The target is probable prefoldin subunit 6, from Arthropoda.

Target sequence: MAENDLSKTTTLRSQLDGQLNENKVVKEELDRLDSSAVVYKLIGPALIKQDFEEARQNVNKRIDYIQQEIKRHEGNIEDVEKKAEEKRESIGKLQQQMQQIMIKQSQESQ

Starting binder sequence: SSVQIMPREEFVEFARQRGLEEQFTEEELLGIKEGGKNGVIYDVDPDDAEDYRQAIKQLEEVAKNASPEKRKALEAAIAEIKKQLAEAEAAEAQ

Predicted complex (target, then binder):
Amino acid sequence: MAENDLSKTTTLRSQLDGQLNENKVVKEELDRLDSSAVVYKLIGPALIKQDFEEARQNVNKRIDYIQQEIKRHEGNIEDVEKKAEEKRESIGKLQQQMQQIMIKQSQESQ
Amino acid sequence: SSVQIMPREEFVEFARQRGLEEQFTEEELLGIKEGGKNGVIYDVDPDDAEDYRQAIKQLEEVAKNASPEKRKALEAAIAEIKKQLAEAEAAEAQ
């Protein structure tokens, strides 16, 4: 359970990092263009003309959203890692208890 | 998909290679080819239902005066976007 959840969360975070980088490149390129640029958004199978300033605002909004999602997943990763460490400690204690029981059994037969 | 920023000459060829030229009026194609403006295409995850509604509206306007062949291609694209819109609206209702 914890390992599968960590793998899924780590994969989602990696995807969000990629999306963030792509949107940052878009923002940088849009910031370099003057008002004469013609901007289109690819929506499904179509190219849809966009207002230049609206396109810039949409990209900024997406960057903010993606950053918030990355922060949320970082918190989830921390929670999963904490639970996994607690589980490892519990297993180690049980293994130590098993060893002590076996030592006691060996001593009692003497 | 990634972002594509290109000179106008490359934009027209990009649209042609992907079968997207049908979505433009002749005036738009001429203005794109002859203008000094850069063409920018970006795909930053269109998961907003309003984006789909805008796309449908724009394509329906182009389709009104299109030739039969052009209109058929535009109607297929509109149908696909309407399907995506329905999925987006269902997700928002939850």
């Amino acid at each position: 359970m914890a390992e599968n959840d960590l793998s899924k969360t780590t994969t989602l975070r990696s995807q969000l990092d990629g999306q963030l980088n792509e949107n940052k490149v878009v923002k940088e390129e849009l910031d370099r263009l003057d008002s004469s640029a013609v901007v289109y958004k690819l929506i499904g199978p179509a190219l849809i003309k966009q207002d230049f300033e609206e396109a810039r605002q949409n990209v900024n909004k997406r960057i903010d959203y993606i950053q918030q999602e990355i922060k949320r997943h970082e918190g989830n990763i921390e929670d999963v890692e904490k639970k996994a460490e607690e589980k490892r400690e519990s297993i180690g204690k049980l293994q130590q208890q098993m060893q002590q029981i076996m030592i006691k059994q060996s001593q009692e037969s003497q | 998909s990634s972002v594509q920023i290109m000179p106008r000459e490359e934009f027209v060829e990009f649209a042609r290679q992907r079968g997207l030229e049908e979505q433009f009026t002749e005036e738009e194609l001429l203005g794109i080819k002859e203008g000094g403006k850069n063409g920018v295409i970006y795909d930053v995850d269109p998961d907003d239902a309003e984006d789909y509604r805008q796309a449908i509206k724009q394509l329906e306007e182009v389709a009104k005066n299109a030739s039969p062949e052009k209109r058929k291609a535009l109607e297929a694209a509109i149908a696909e976007i309407k399907k995506q819109l329905a999925e987006a609206e269902a997700a928002e209702a939850q």

Every structure and binding outcome described here came from computation rather than experiment.

## Mutant 1

The starting binder, the first template, received E21->V + E22->I + Q23->P in a loop. Neither glutamate had a steady partner, while Q23 hydrogen-bonded to the backbone of target P45 and L47 and lay against target A46. With these mutations, engagement with the target was predicted to be enhanced, and the mutant became the template.

V21 now bonded to target P45 and L47 backbone to backbone, P23 rested on target L47, and binder L20 reached target L42 and P45. A less polar, stiffer loop probably suited this hydrophobic patch, though no single mutation could be credited.

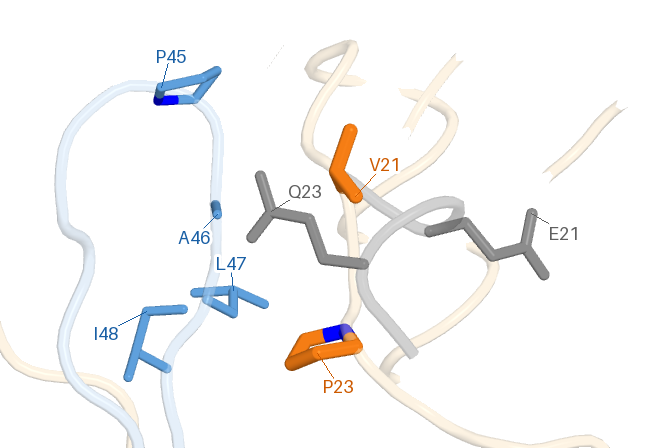
Q23->P and E21->V beside target P45, A46, L47 and I48, with old side chains gray, new ones orange and target residues blue. In every panel, a dashed line is a polar contact in that particular model; the discussion ignores those that don't recur across predictions.

## Mutant 2

V21->E + F24->L altered the same loop, where V21 bonded to the target backbone and F24 leaned on target Y40. Predicted binding was level with the template, which was kept.

E21 preserved the backbone bonds, which need no particular side chain. L24 only grazed target Y40, suggesting that this aromatic contact was dispensable here.

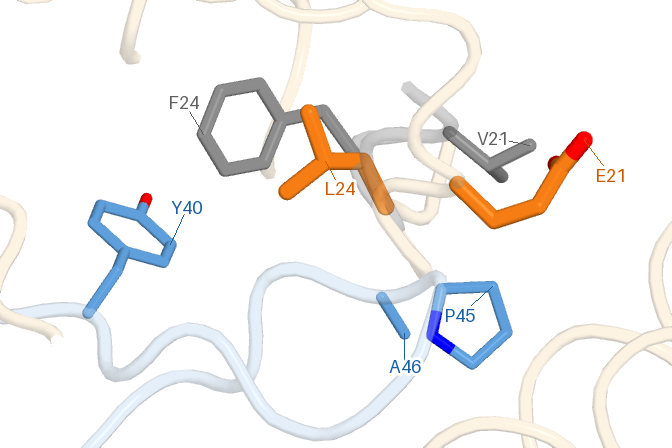
V21->E and F24->L with target Y40, P45 and A46.

## Mutant 3

A55->I enlarged an alanine in the binder's third helix that sat against target I43 and I48. Compared with the template, it produced far looser predicted binding and was dropped.

No reliable model of the complex emerged. The alanine likely filled a tight space where a branched side chain could not fit, however well its hydrophobicity matched.

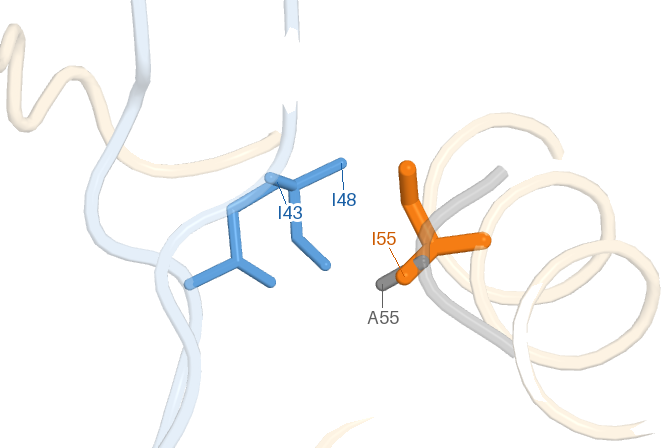
A55->I, laid onto the earlier design's pose, with target I43 and I48.

## Mutant 4

D43->K + V44->A changed the end of the binder's second strand. D43 had touched target L42, and V44, just beyond the strand, target N23 and V26. On taking these mutations, the binder was expected to engage the target better, and it became the template.

K43 stayed on target L42, while A44 met target K41 and formed a backbone hydrogen bond with target L42. Binder D47 gained a salt bridge to target R62, and binder Y42 shifted from target A55 to V59. The smaller alanine may have let the strands pair further, but its effect was not separated from the lysine's.

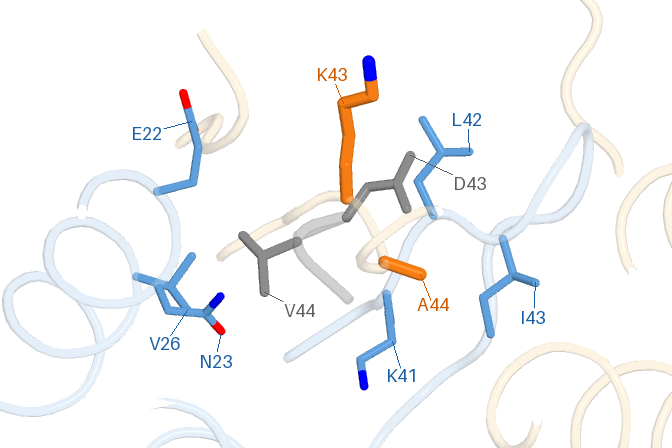
V44->A and D43->K among target E22, N23, V26, K41, L42 and I43.

## Mutant 5

K43->W put a bulky ring in place of the lysine lying on target L42. Predicted binding went down relative to the template, which stayed.

W43 reached target K41, V59 and R62 and bonded to the backbone of target L42. However, binder V40 lost its backbone bond with target Y40, and binder V3 left target V25. Accommodating the ring apparently disturbed the strand pairing, a reminder that added local contact can cost more elsewhere.

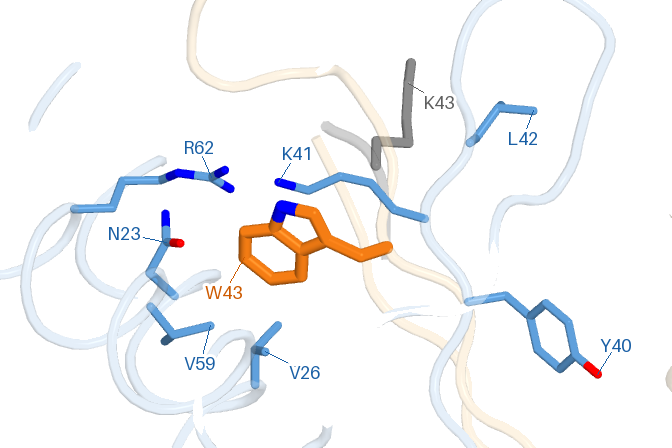
K43->W, with the old binder laid onto the new pose, near target V26, Y40, K41, L42, V59 and R62.

## Mutant 6

F11->W + K43->Y + A55->I enlarged residues that touched, respectively, target Y40, target L42, and target I43 and I48. Against the template, the combination gave much weaker predicted binding and was discarded.

The binder could not be placed with any certainty. A55->I had done the same alone and may have been sufficient, so little could be learned about the aromatic mutations.

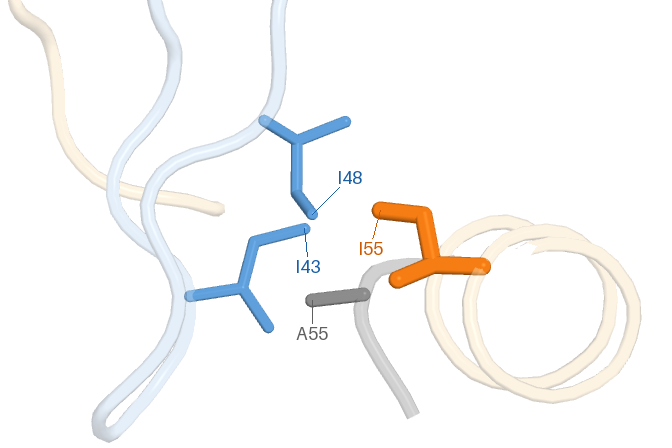
A55->I next to target I43 and I48.

## Mutant 7

In L29->I + L59->F, the first leucine, in the binder's second helix, had no lasting target contact; the second, in the third helix, lay on target A46 and I48. Engagement was predicted to be severely impaired, so the template remained.

Again there was no trustworthy arrangement to inspect. Phenylalanine might have crowded the surface that A55 also faced, or isoleucine might have upset the binder's own fold.

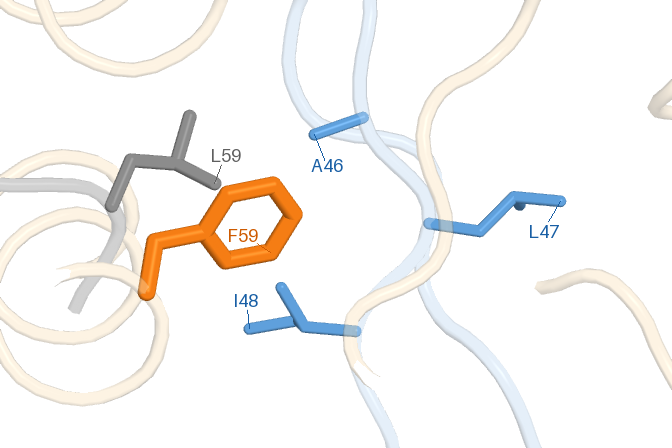
L59->F beside target A46, L47 and I48.

## Mutant 8

N38->K replaced an asparagine in the binder's second strand that only brushed target A37 and V38. Predicted binding went up, and this mutant became the template.

K38 made a backbone hydrogen bond with target V38, and binder D45 settled against target Q19. Lysine generally suits strands better than asparagine and may have steadied this end. That remained an inference, since asparagine had made the same bond in the starting design.

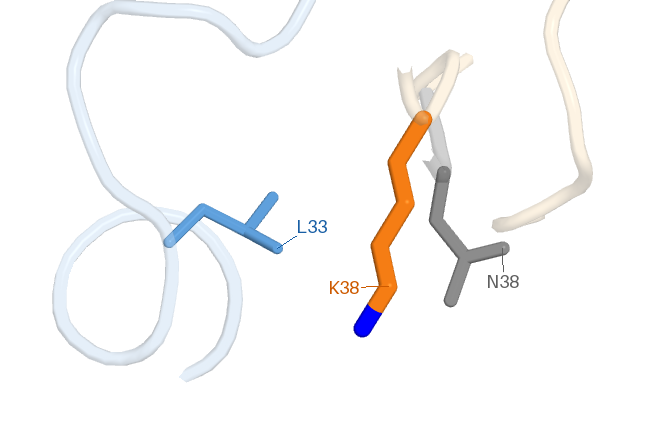
N38->K near target L33.

## Mutant 9

V40->A trimmed a strand residue that touched target L33 and paired with the backbone of target V38 and Y40. It gave predicted binding equivalent to the template's and was not adopted.

A40 kept the backbone bonds, and binder I5 took over the contact with target L33. The main chain seemed to matter more here than the side chain.

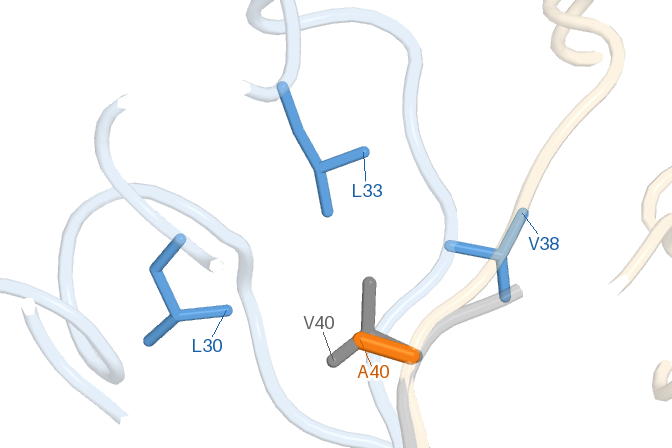
V40->A with target L30, L33 and V38.

## Mutant 10

The mutations were R8->K + P23->A + Y42->F. R8, in the first helix, rested on target V38, and P23 skimmed target L47 and I48. Y42 paired with the backbone of target Y40 and L42, its ring among target V26, V39, K41 and V59. Engagement was expected to suffer greatly, and the template was retained.

K8 and F42 kept their predecessors' contacts, and A23 added a backbone bond to target L47. Yet binder D45 lost target Q19, N23 and R62. Removing proline's rigidity or tyrosine's hydroxyl could have been responsible; the local contacts did not say which.

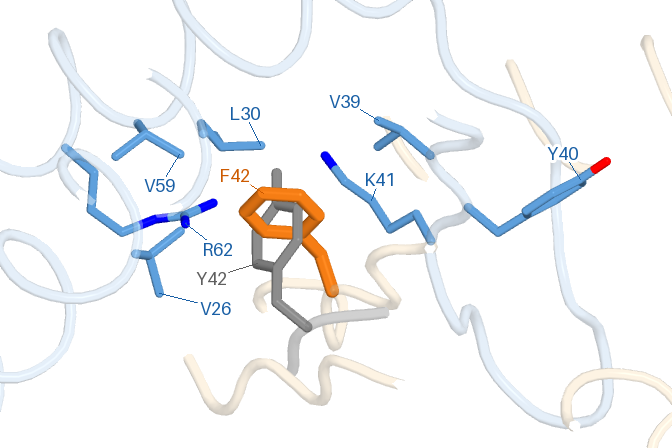
Y42->F surrounded by target V26, L30, V39, Y40, K41, V59 and R62.

## Mutant 11

R8->L + V21->W replaced the arginine on target V38 and the valine that touched target A46 and bonded to target P45 and L47. Predicted binding was flat versus the template, which was left in place.

L8 still touched target V38, and W21 kept the backbone bonds without packing on target A46. Position 21 again appeared to work mainly through its main chain.

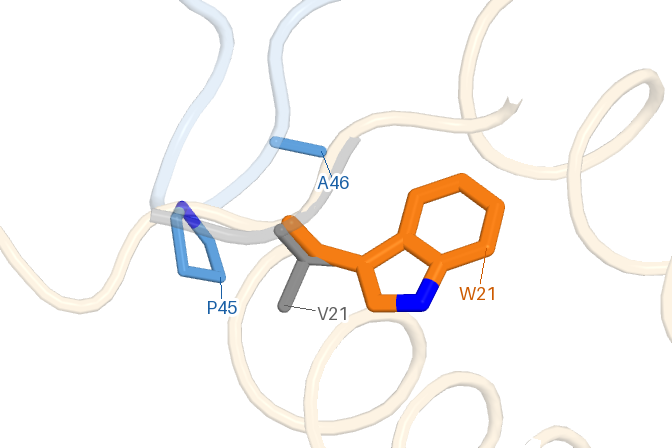
V21->W beside target P45 and A46.

## Mutant 12

R8->K + E80->G changed the residue on target V38 and a fourth-helix glutamate lying against target P45. The pair produced about the same predicted binding as the template and was not carried forward.

K8 held its contact, while G80 had none, so the glutamate probably contributed little. This also made R8->K an unlikely cause of the decline in mutant 10.

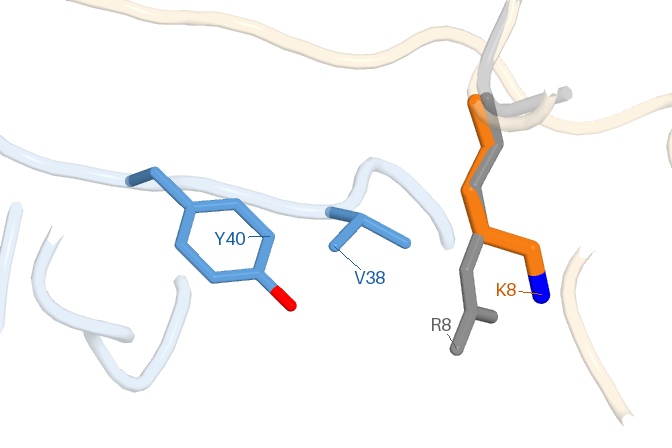
R8->K with target V38 and Y40.

## Mutant 13

V21->E + K38->N + Q58->N affected the backbone partner of target P45 and L47, the backbone partner of target V38, and a third-helix glutamine in faint contact with target I48 and K49. Engagement was predicted to be impaired, and the template stood.

N38 kept its backbone bond and N58 grazed target I48, but E21 lost steady contact, unlike in mutant 2. Binder A55 left target I48, and binder D47 lost its salt bridge to target R62. Undoing the favorable N38->K plausibly contributed, although the other mutations could not be cleared.

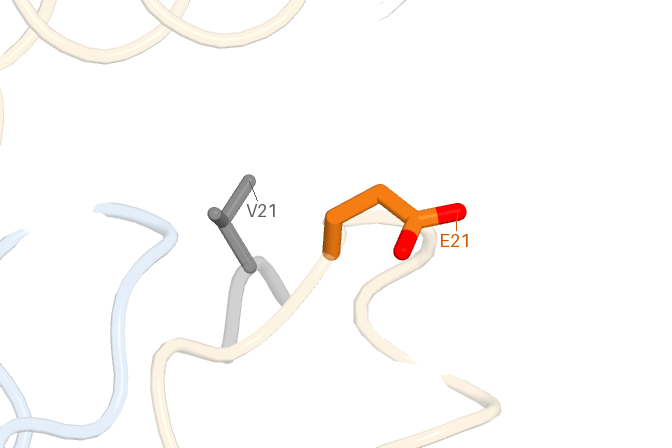
V21->E, with the old binder laid onto the new pose and no target residue near enough to draw.

## Mutant 14

P23->A + K38->G removed the proline that lightly touched target L47 and I48 and the lysine paired with target V38. Predicted binding fell far below that of the template, which was kept.

A23 again bonded to the backbone of target L47, but G38 lost the pairing with target V38. Binder D45 let go of target Q19 and N23, and binder D47 of target R62. Both mutations add backbone flexibility, which may have loosened the interface.

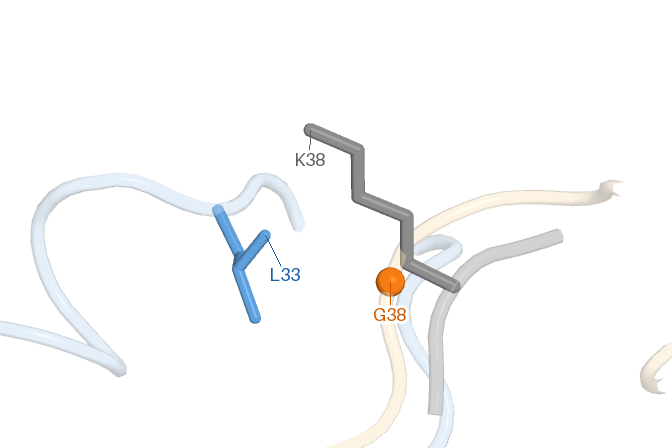
K38->G near target L33.

## Mutant 15

M6->L + Y42->L changed a first-strand methionine with no steady target contact and the tyrosine nestled among target V26, V39, K41 and V59. Relative to the template, predicted binding was far looser, and the mutant was set aside.

L6 made no contact either. Binder L42 kept its backbone bonds but no longer reached target V26 or V59, and the D45 and D47 links broke as in mutant 14. Leucine was probably too short for the site, though M6->L might have added to the loss.

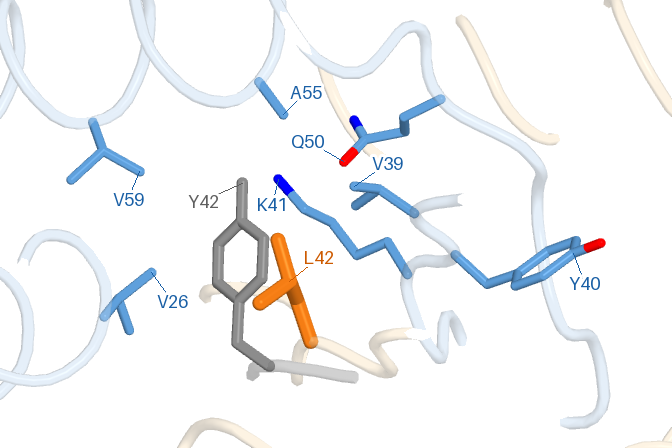
Y42->L among target V26, V39, Y40, K41, Q50, A55 and V59.

## Mutant 16

Y42->M changed only that tyrosine, which bridged the target's strand and its helix residues V26 and V59. The binder was expected to engage less well, so the template was unchanged.

M42 retained the backbone bonds but packed only against target V39, and the same D45 and D47 links were lost. Hydrophobicity alone apparently could not replace the ring's breadth.

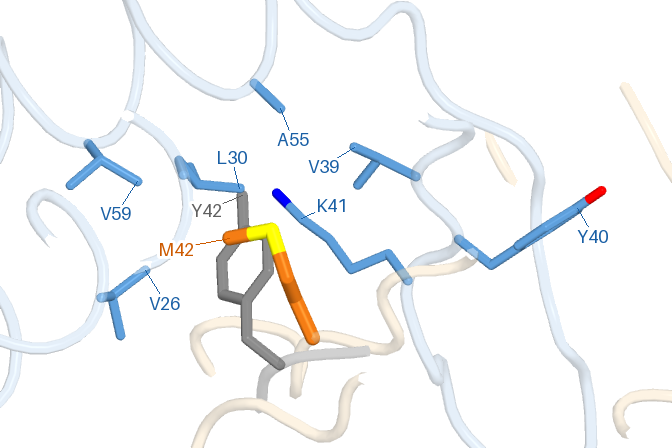
Y42->M with target V26, L30, V39, Y40, K41, A55 and V59.

## Mutant 17

In I5->V + K38->F + A77->F, first-strand I5 had lain on target E29, K38 had paired with target V38, and fourth-helix A77 had just reached target P45. Predicted binding dropped sharply against the template, which stayed.

V5 and F38 kept those contacts, F77 covered target P45 and A46, and binder Q54 gained target I48 and Q50. Once more, though, binder D45 lost target Q19 and N23, and binder D47 its salt bridge. The added bulk may have shifted the binder, but no mutation was isolated.

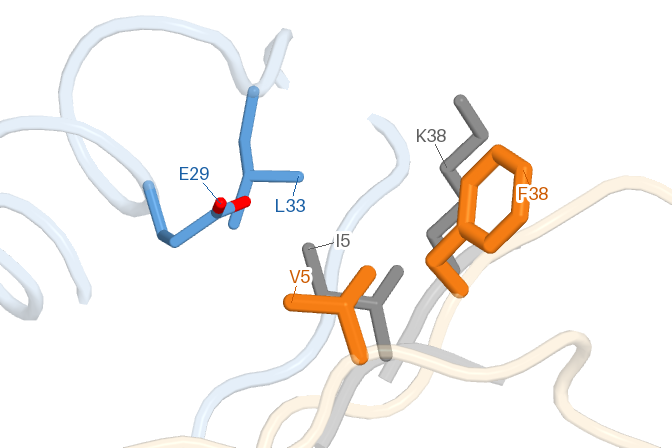
K38->F and I5->V with target E29 and L33.

## Mutant 18

Y42->K introduced a charge where the ring had met target V26, V39, K41 and V59. It produced looser predicted binding than the template and was rejected.

K42 kept the backbone bonds but packed only on target V26, and binder A44 lost target K41. Like methionine, a slender, flexible chain seemed unable to fill this largely hydrophobic site.

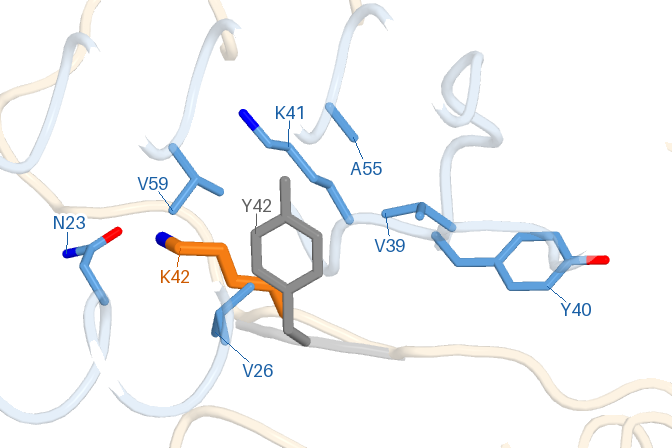
Y42->K with target N23, V26, V39, Y40, K41, A55 and V59.

## Mutant 19

I81->T + A91->L both fell in the fourth helix, where I81 rested on target P45 and A91 had no regular target partner. Engagement was predicted to be enhanced, and the mutant replaced the template.

T81 only brushed target P45, and L91 made no steady contact. Binder P23 gained target I48 while binder L59 lost it. These small shifts did not explain the improvement.

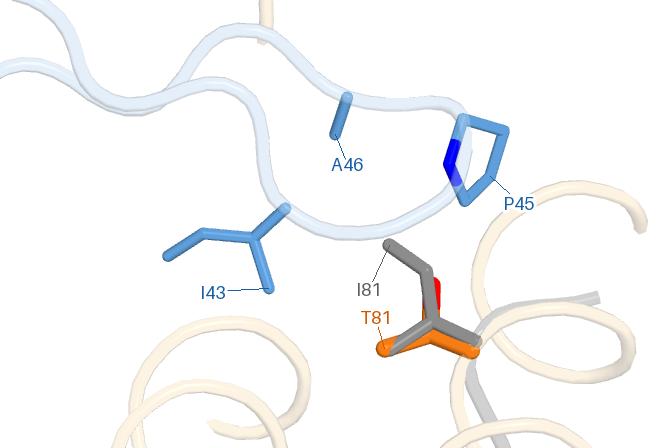
I81->T beside target I43, P45 and A46.

## What the predictions favor

Mutant 19 was the best design overall, with a confidently modelled interface and predicted binding far better than at the start. It carried E21->V + E22->I + Q23->P + N38->K + D43->K + V44->A + I81->T + A91->L.

Final binder sequence: SSVQIMPREEFVEFARQRGLVIPFTEEELLGIKEGGKKGVIYKADPDDAEDYRQAIKQLEEVAKNASPEKRKALEAAIAETKKQLAEAEALEAQ

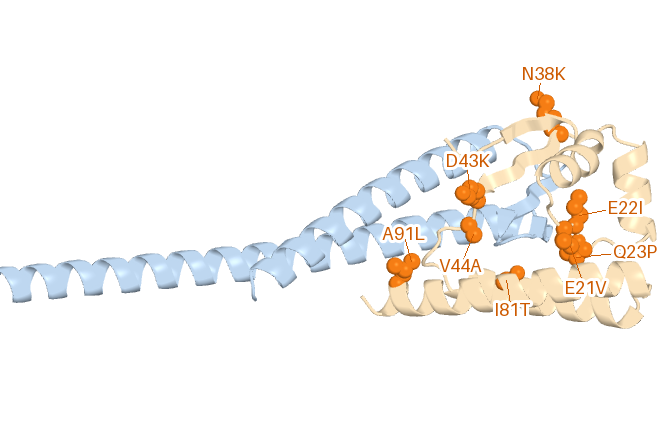
The whole final complex, with the target pale blue, the binder pale orange and side chains that differ from the start as orange spheres.

The predictions favor a binder strand that pairs with the backbone of target V38, Y40 and L42 through binder positions 38, 40, 42 and 44. The preferred side chains were lysine at 38, valine or alanine at 40, and lysine followed by alanine at 43 and 44, tested as a pair. Position 42 did best with tyrosine, whose ring spanned target V26, V39, K41 and V59. Just beyond, acidic binder residues D45 and D47 complemented target Q19, N23 and R62, and weaker designs often lost these links.

The hydrophobic stretch from target L42 to I48 favored a nonpolar binder loop at 20 to 23, with backbone bonds from 21 and probably proline at 23, together with a small residue at binder position 55. Binder positions 8, 21, 24 and 80 tolerated change in at least some combinations.

The predictions argue against isoleucine at binder position 55, tryptophan at 43 and nonaromatic replacements at 42. Alanine at 23, glycine or phenylalanine at 38, and phenylalanine at 42, 59 or 77 also merit caution, although each was tested only alongside other mutations.